# Side-chain swaps in a minibinder against a SiaC family protein

The target is a SiaC family regulatory phosphoprotein domain-containing protein from Stappiaceae.

Target sequence: MTDTSLKIEATSRSPEVHLDAANGTLSMSGESYPEDASAFFGPVFQAVAEHVAASDGQALTVEMRFIYFNSSSAKAIMNLFQMLEEAAEDGKTITINWYFDPEDDMMEEMGEDFAEDFEHATFNLKPETEDA

Starting minibinder, the first parent sequence: SYERRMETFKLQKILVIIRFKLIRLFIKSPKIKKALLDAIAIVDNPNVTVAQIIKAAEDILEATKGADHPQVVDDRKNLRESVEELKKLQ

Predicted starting complex, target first:
């Protein structure tokens, strides 16, 4: 099995990303408005694609904790989600947890918009509080 | 094919709504902010047509012409890309 683990530290313009291939988890958190979204997200797509292709069934649990993302990041996020939905249609178990501050109407609405496109992967909208 | 055209329609419809919302974050004009809300409502209609989405997006591009905020410039570029993809469906 190819090790597709990936860890990218957050910057002021880009999220922290951690793909843990052994446990089948992907997390992204922070703000995303990199100067070159393709350069930032390309390695992430590659690692996730290789991971889900190598999995036999339980493929990935995704934890998304965005504070903000710009339009080029939104396209990258949509492309990632489309890849995961296709993997789920292909029989892989894919769960996406979209966390949002309940006082942040924008991030809740963005999660609702992304959720419309999923028929096979599980997409959960998860309000997050300081107690959790 | 019909399936690919429907997938393109679904993807671009969602992206246009998201892009309107992102543009609105950085627009200060109350008149333009309201135009963006009205455009979102048009596209969010379950019976919306490709032509209606294109018109709504083109109206927003015209209304935000000359905006200097770097995030608005980037979002407007991406909105134009959505318009071009949608035009391929006509």
């Amino acid at each position: 099995m190819t090790d597709t683990s990936l860890k990218i530290e957050a910057t002021s313009r880009s999220p922290e990303v951690h793909l843990d291939a052994a446990n089948g988890t992907l997390s992204m958190s922070g703000e995303s408005y990199p100067e070159d979204a393709s350069a930032f997200f390309g390695p992430v797509f590659q690692a996730v694609a290789e991971h889900v292709a190598a999995s036999d069934g339980q493929a990935l649990t995704v934890e998304m904790r965005f504070i903000y993302f710009n339009s080029s990041s939104a396209k990258a996020i949509m492309n990632l989600f489309q890849m995961l939905e296709e993997a789920a249609e292909d029989g892989k178990t894919i769960t996406i947890n979209w966390y949002f501050d309940p006082e942040d109407d924008m991030m809740e609405e963005m999660g609702e918009d992304f959720a419309e496109d999923f028929e096979h992967a599980t997409f959960n909208l998860k309000p997050e509080t300081e107690d959790a | 094919s019909y399936e690919r055209r429907m997938e393109t329609f679904k993807l671009q419809k969602i992206l246009v709504i998201i892009r309107f919302k992102l543009i609105r974050l950085f627009i200060k004009s109350p008149k333009i902010k309201k135009a963006l809300l009205d455009a979102i409502a048009i596209v969010d209609n379950p019976n919306v047509t490709v032509a209606q989405i294109i018109k709504a997006a083109e109206d927003i591009l015209e209304a935000t012409k000359g905006a200097d905020h770097p995030q608005v410039v980037d979002d407007r570029k991406n909105l134009r890309e959505s318009v071009e993809e949608l035009k391929k469906l006509q």

Nothing here comes from measurement; every structure and every effect on binding is a prediction.

1. What happens when D75A trims an aspartate on the binder's fourth helix to alanine? The swap is predicted to strengthen binding. Asp75 rests against target Ser71 and hydrogen-bonds to its backbone, whereas alanine only grazes it. Nearby, however, binder Asn78 gains hydrogen bonds to target Ser72, so the smaller side chain may let its neighbor settle into place. D75A joins the parent sequence.

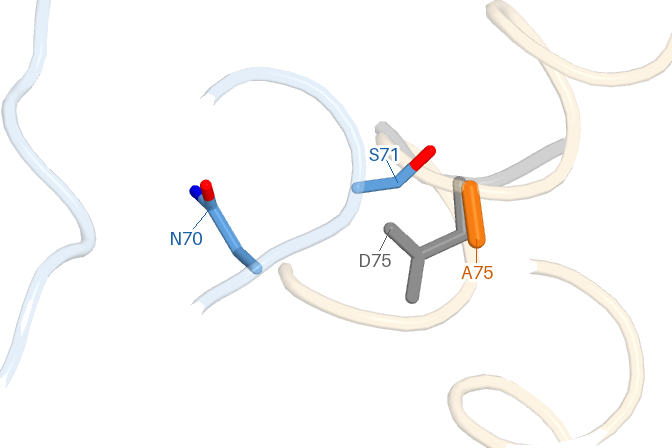
D75A beside target Asn70 and Ser71, with the old side chain in gray, the new one in orange and target residues in blue. These views use one predicted model apiece and draw its polar contacts as dashes; a bond that most other predictions lack is treated as absent in the text.

2. How does I18Y, an aromatic swap on the binder's first helix, fare? It is predicted to be deleterious. Ile18 sits against target Met110, Asp113 and Phe114. Tyrosine keeps Met110 but trades the others for Phe69, Ala74, Met106 and Met107, hydrogen-bonding to the Phe69 backbone. Binder Lys21 also loses its salt bridge to target Asp113, suggesting that fitting the ring disturbs its surroundings.

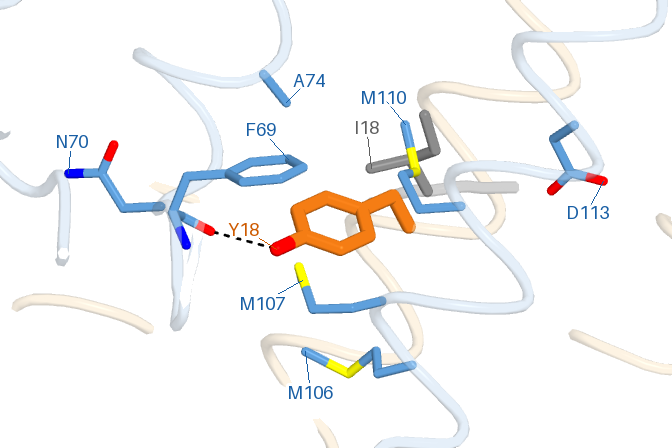
I18Y among target Phe69, Asn70, Ala74, Met106, Met107, Met110 and Asp113.

3. What does A75N do, putting an amide where the binder's aspartate used to be? This mutant is predicted to destabilize the complex greatly. Unlike alanine, asparagine hydrogen-bonds to target Ser71, and binder Asp74 gains a bond to target Asn70. But binder Asn78 loses its bonds to target Ser72, which are also absent with Asp75. That link may matter more than direct bonding from position 75, and alanine stays.

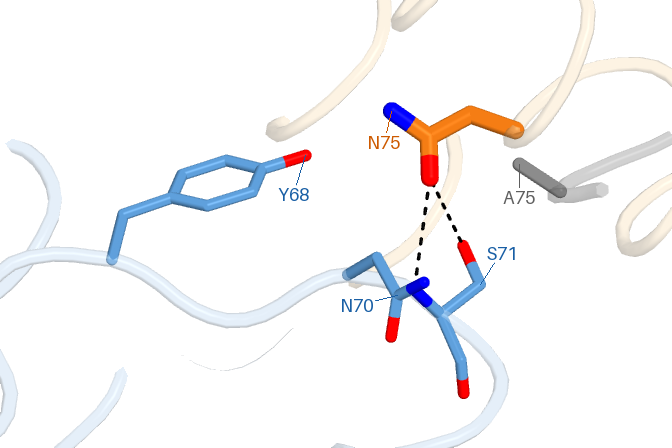
A75N with target Tyr68, Asn70 and Ser71.

4. What comes of adding a negative charge to the first helix with I17E? Binding is predicted to weaken sharply. Binder Ile17 makes only glancing contact with target Asp113, and the mutant cannot be placed reliably on the target. So slight a contact does not explain so large an effect.

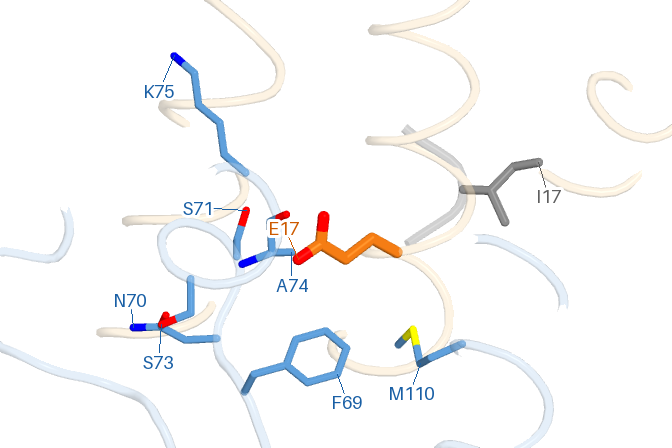
I17E overlaid on the parent's pose, with target Phe69, Asn70, Ser71, Ser73, Ala74, Lys75 and Met110.

5. How does L25Y, farther along the same helix, affect the complex? The swap is predicted to destabilize it. Binder Leu25 touches both Tyr68 and Met106 of the target, while tyrosine retains only Met106. Binder Ile14 and Ile18 also lose contact with target Asp117 and Asp113, respectively. The more compact leucine seems to fit this nonpolar patch better.

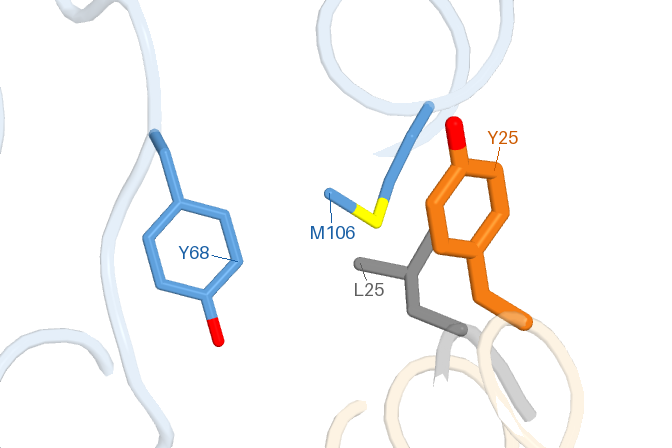
L25Y next to target Tyr68 and Met106.

6. What if K21L replaces a first-helix lysine with leucine? The change is predicted to be strongly deleterious. Binder Lys21 lies against target Met106 and Met110 and forms salt bridges with Glu109 and Asp113. The mutant's position on the target is uncertain, but leucine offers only hydrocarbon, so the missing charge is a likely cause.

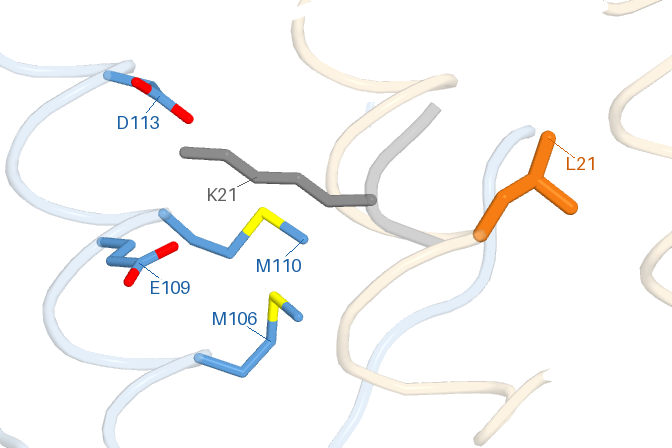
K21L superimposed on the parent's pose, with target Met106, Glu109, Met110 and Asp113.

7. Where does I17Y lead, with an aromatic ring at binder position 17? It is predicted to weaken binding severely. Isoleucine merely brushes target Asp113, and the mutant yields no dependable arrangement of the two proteins. Since glutamate and tyrosine both fare badly, Ile17 might support the binder's own fold, though the interface contacts cannot establish that.

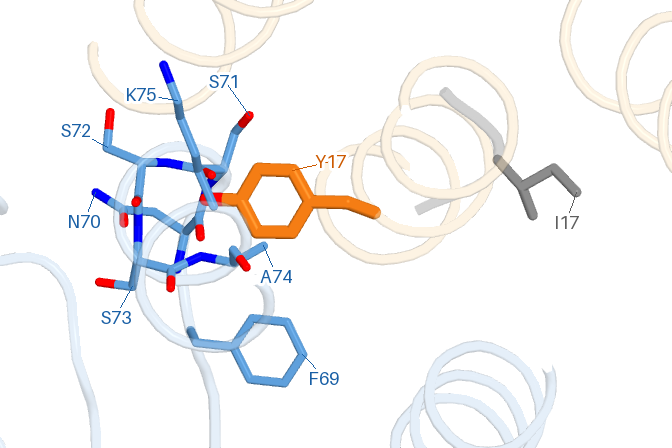
I17Y laid over the parent's pose, with the target stretch from Phe69 to Lys75.

8. What is the effect of D74Q on the fourth helix? A large destabilization of the complex is predicted. In the parent sequence, Asp74 hydrogen-bonds to the backbone of target Ser71 and Ser72 and to the Ser72 side chain. These serines begin a helix, where exposed backbone NH groups often welcome a carboxylate. The mutant's contacts are unclear, but the longer, neutral glutamine probably cannot reproduce that fit.

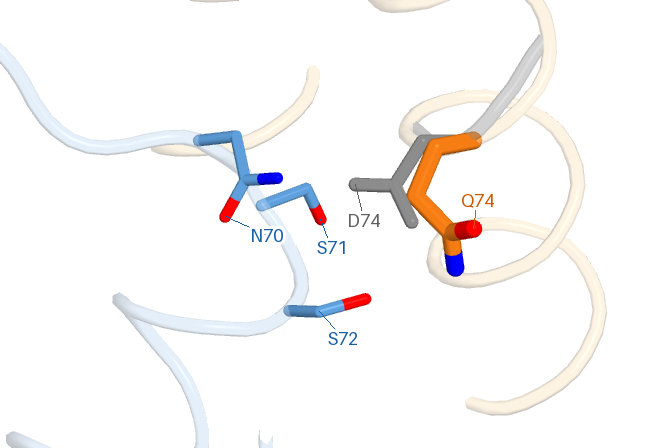
D74Q overlaid on the parent's pose, beside target Asn70, Ser71 and Ser72.

9. How does the first helix respond to I14Y? This swap is predicted to be highly deleterious. Binder Ile14 nestles against target Met78 and Asp117, while the tyrosine mutant has no well-defined placement. A broad, rigid ring may be too bulky for the space.

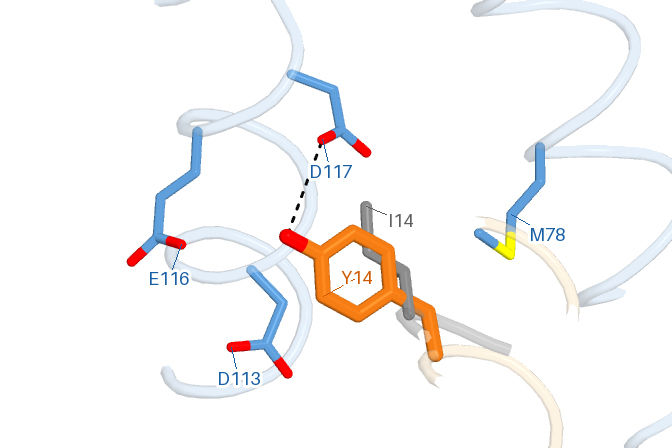
I14Y with target Met78, Asp113, Glu116 and Asp117.

10. What does histidine do in place of the binder's lysine in K21H? It is predicted to weaken binding greatly. Lys21 reaches target Glu109 and Asp113 with a positive tip, whereas histidine is shorter and mostly uncharged at neutral pH. It probably cannot maintain those salt bridges, although the modelled complex is too uncertain to show this.

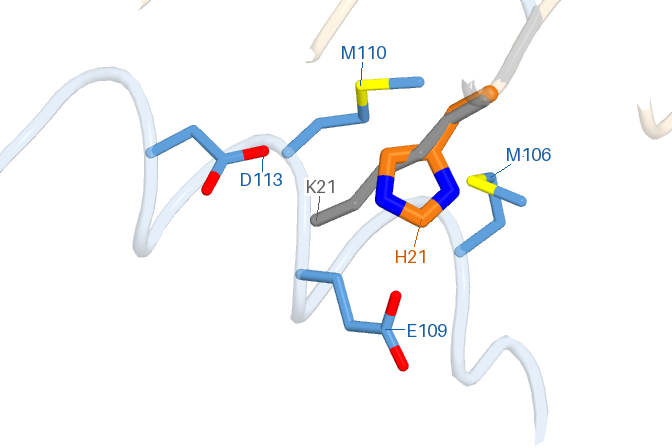
K21H set onto the parent's pose, near target Met106, Glu109, Met110 and Asp113.

11. What follows when D74L makes binder position 74 nonpolar? The mutant is predicted to destabilize the complex severely. No trustworthy geometry emerges, but a leucine side chain cannot make aspartate's hydrogen bonds to target Ser71 and Ser72. Together with D74Q, this suggests that the site needs a short, charged hydrogen-bond acceptor.

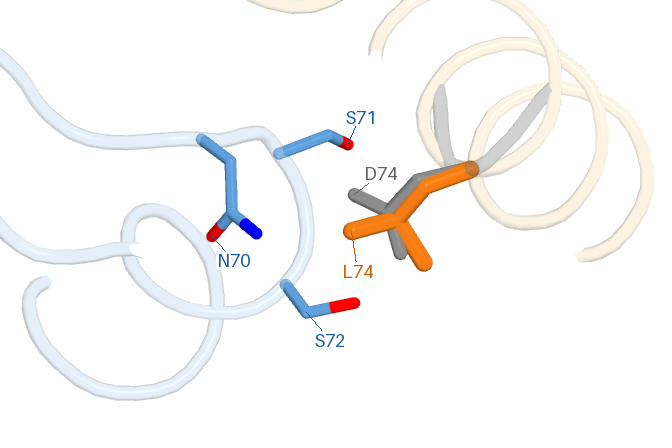
D74L superimposed on the parent's pose, with target Asn70, Ser71 and Ser72.

12. How does an acid at binder position 18, I18E, turn out? The predicted effect is strongly deleterious. Isoleucine contacts target Met110, Asp113 and Phe114, while the mutant's contacts cannot be assigned. In the same spot, glutamate would press a charge against nonpolar side chains and another acid, a plausible source of the penalty.

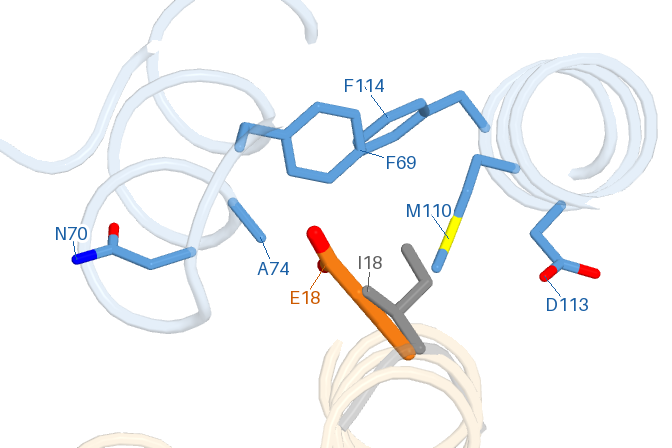
I18E laid over the parent's pose, among target Phe69, Asn70, Ala74, Met110, Asp113 and Phe114.

13. What about Q71M, which exchanges a fourth-helix glutamine for methionine? This swap is predicted to weaken binding substantially. Binder Gln71 hydrogen-bonds to Tyr68 in a target loop, and how the mutant docks is unresolved. Methionine has similar reach but no amide, which points to hydrogen bonding as the useful feature.

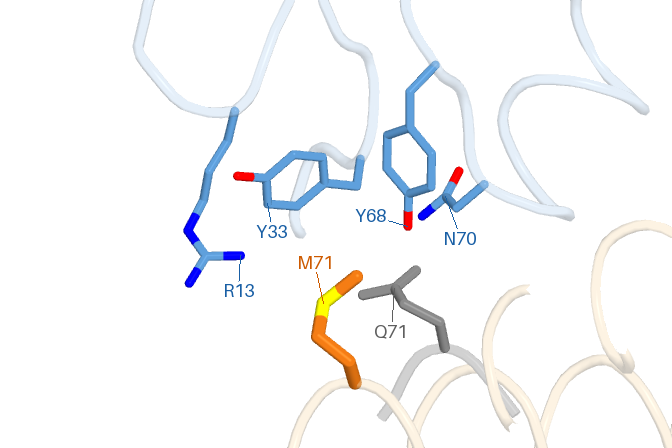
Q71M with target Arg13, Tyr33, Tyr68 and Asn70.

14. And how does Q71L, a branched side chain at the same position, compare with the parent sequence? It is predicted to be very deleterious. Leucine cannot replace glutamine's hydrogen bond to target Tyr68, and again the binder finds no convincing orientation. Both swaps are consistent with a need for a polar group facing this loop.

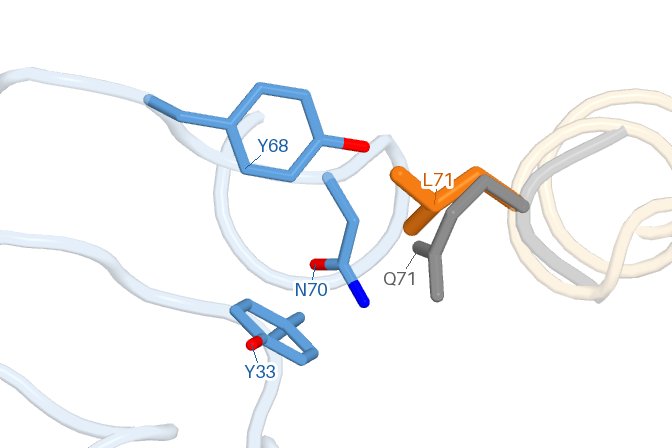
Q71L overlaid on the parent's pose, near target Tyr33, Tyr68 and Asn70.

15. What does a positive charge at binder position 14 bring in I14K? The swap is predicted to be roughly neutral. Lysine keeps isoleucine's contacts with target Met78 and Asp117, adding salt bridges to Glu116 and Asp117 and a hydrogen bond to the Asp113 backbone. Binder Ile18, meanwhile, loses touch with Asp113. That loss and the cost of drawing charges out of water may cancel the gains, and the parent sequence keeps Ile14.

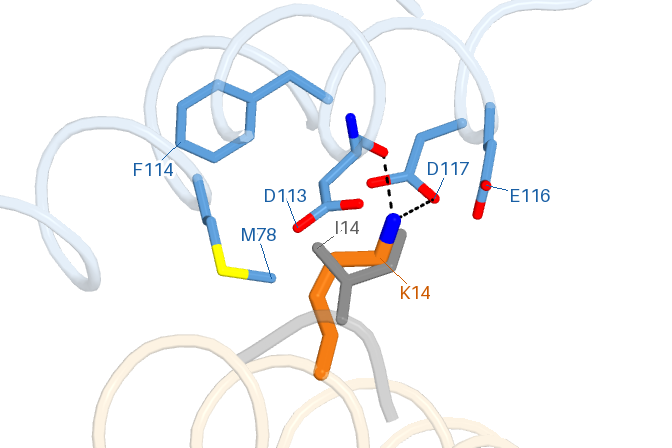
I14K among target Met78, Asp113, Phe114, Glu116 and Asp117.

16. How does K21I, or rather its first-helix neighbor position 18, respond to the swap I18T? The I18T mutant is predicted to destabilize the complex greatly. Binder Ile18 lies against target Met110, Asp113 and Phe114, and the mutant cannot be positioned with certainty. Threonine is branched like isoleucine but smaller and polar. With the tyrosine and glutamate results, this suggests that both size and nonpolar character matter here.

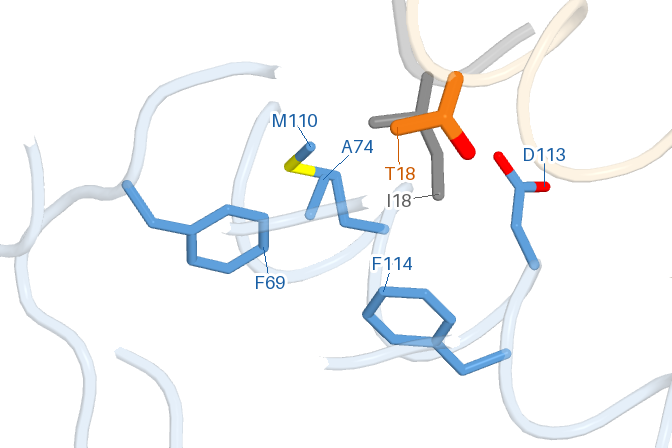
I18T with target Phe69, Ala74, Met110, Asp113 and Phe114.

17. What results from K21I, with isoleucine at binder position 21? Much weaker binding is predicted. The mutant's docking is unclear, but isoleucine cannot form lysine's salt bridges with target Glu109 and Asp113. Leucine, histidine and isoleucine all lack a long, reliably positive side chain, the simplest explanation for their shared outcome.

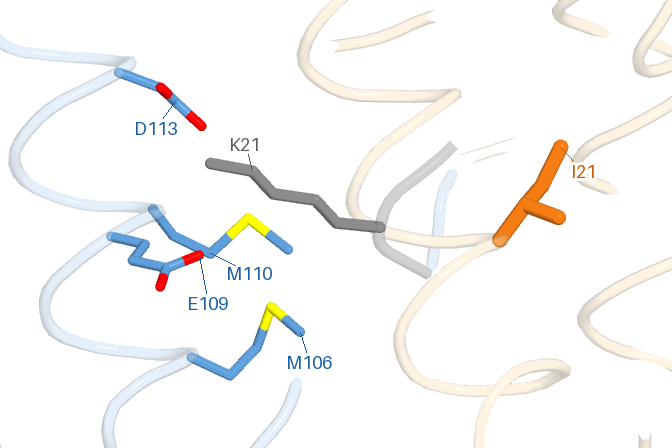
K21I set onto the parent's pose, with target Met106, Glu109, Met110 and Asp113.

18. What happens when L11K puts lysine in place of a first-helix leucine? The swap is predicted to stabilize the complex greatly. Binder Leu11 leans on target Met78, and lysine preserves that contact while adding a hydrogen bond to Asn79. Elsewhere, binder Gln71 switches its hydrogen bond from target Tyr68 to Asn70. Lysine's hydrocarbon stem and polar tip appear well matched to a methionine beside an asparagine, and L11K enters the parent sequence.

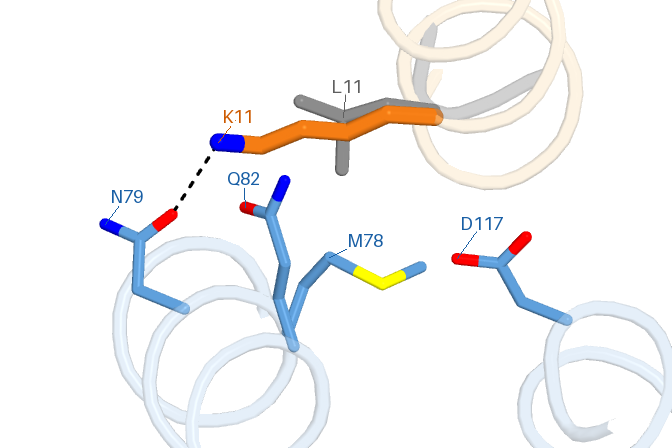
L11K beside target Met78, Asn79, Gln82 and Asp117.

19. How does R19Y, from arginine to tyrosine on the first helix, play out? It is predicted to be beneficial. Binder Arg19 hydrogen-bonds to target Ser71, whereas tyrosine rests against it. Binder Asp74 gains hydrogen bonds to that serine and binder Ile14 reaches target Glu116, although binder Asn78 gives up some contact with target Ser71 and Ser72. The ring may help seat Ser71 against Asp74, and R19Y is kept.

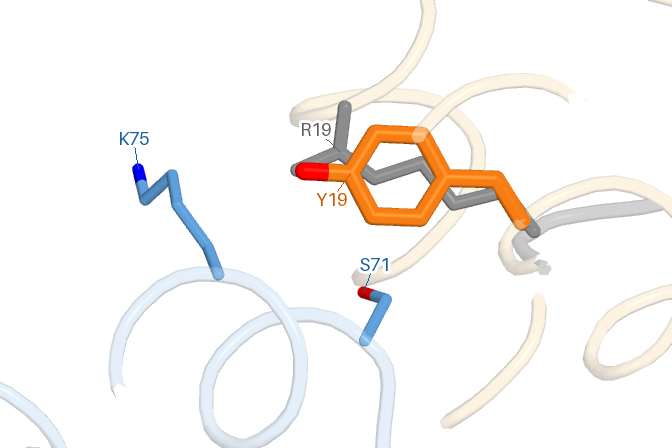
R19Y with target Ser71 and Lys75.

The best design overall combines D75A, L11K and R19Y. It is predicted to bind far more strongly than the start, and its interface is modelled with confidence.

Final sequence: SYERRMETFKKQKILVIIYFKLIRLFIKSPKIKKALLDAIAIVDNPNVTVAQIIKAAEDILEATKGADHPQVVDARKNLRESVEELKKLQ

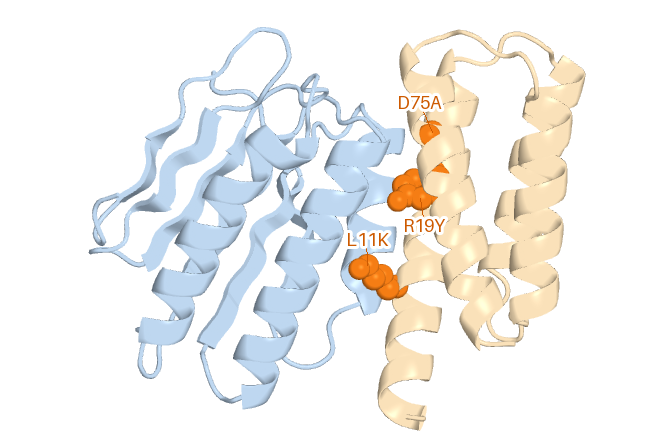
The whole final complex, with the target in pale blue, the binder in pale orange and side chains that differ from the start as orange spheres.

On the binder's first helix, the predictions favor a well-fitted nonpolar strip with lysines alongside. Ile14 and Leu15 cover target Met78, Ile18 and Leu22 meet target Met110, and Leu25 and Phe26 lie against target Tyr68. Binder Lys21 pairs with target Glu109 and Asp113, while binder Lys11 lies along target Met78 and Gln82 and bonds to Asn79. Position 14 accepts lysine too, without a clear gain.

Around target Asn70, Ser71 and Ser72, the predictions favor hydrogen-bonding side chains from the fourth helix: Gln71, Asp74 and Asn78. These do best with a small alanine at binder position 75 and tyrosine at 19.

The computed results argue against tyrosine at binder positions 14, 17, 18 and 25, glutamate at 17 or 18, and threonine at 18. They also disfavor removing the charge at 21 or 74, making 71 nonpolar, or placing aspartate or asparagine at 75, where a direct hydrogen bond seems to come at a neighbor's expense.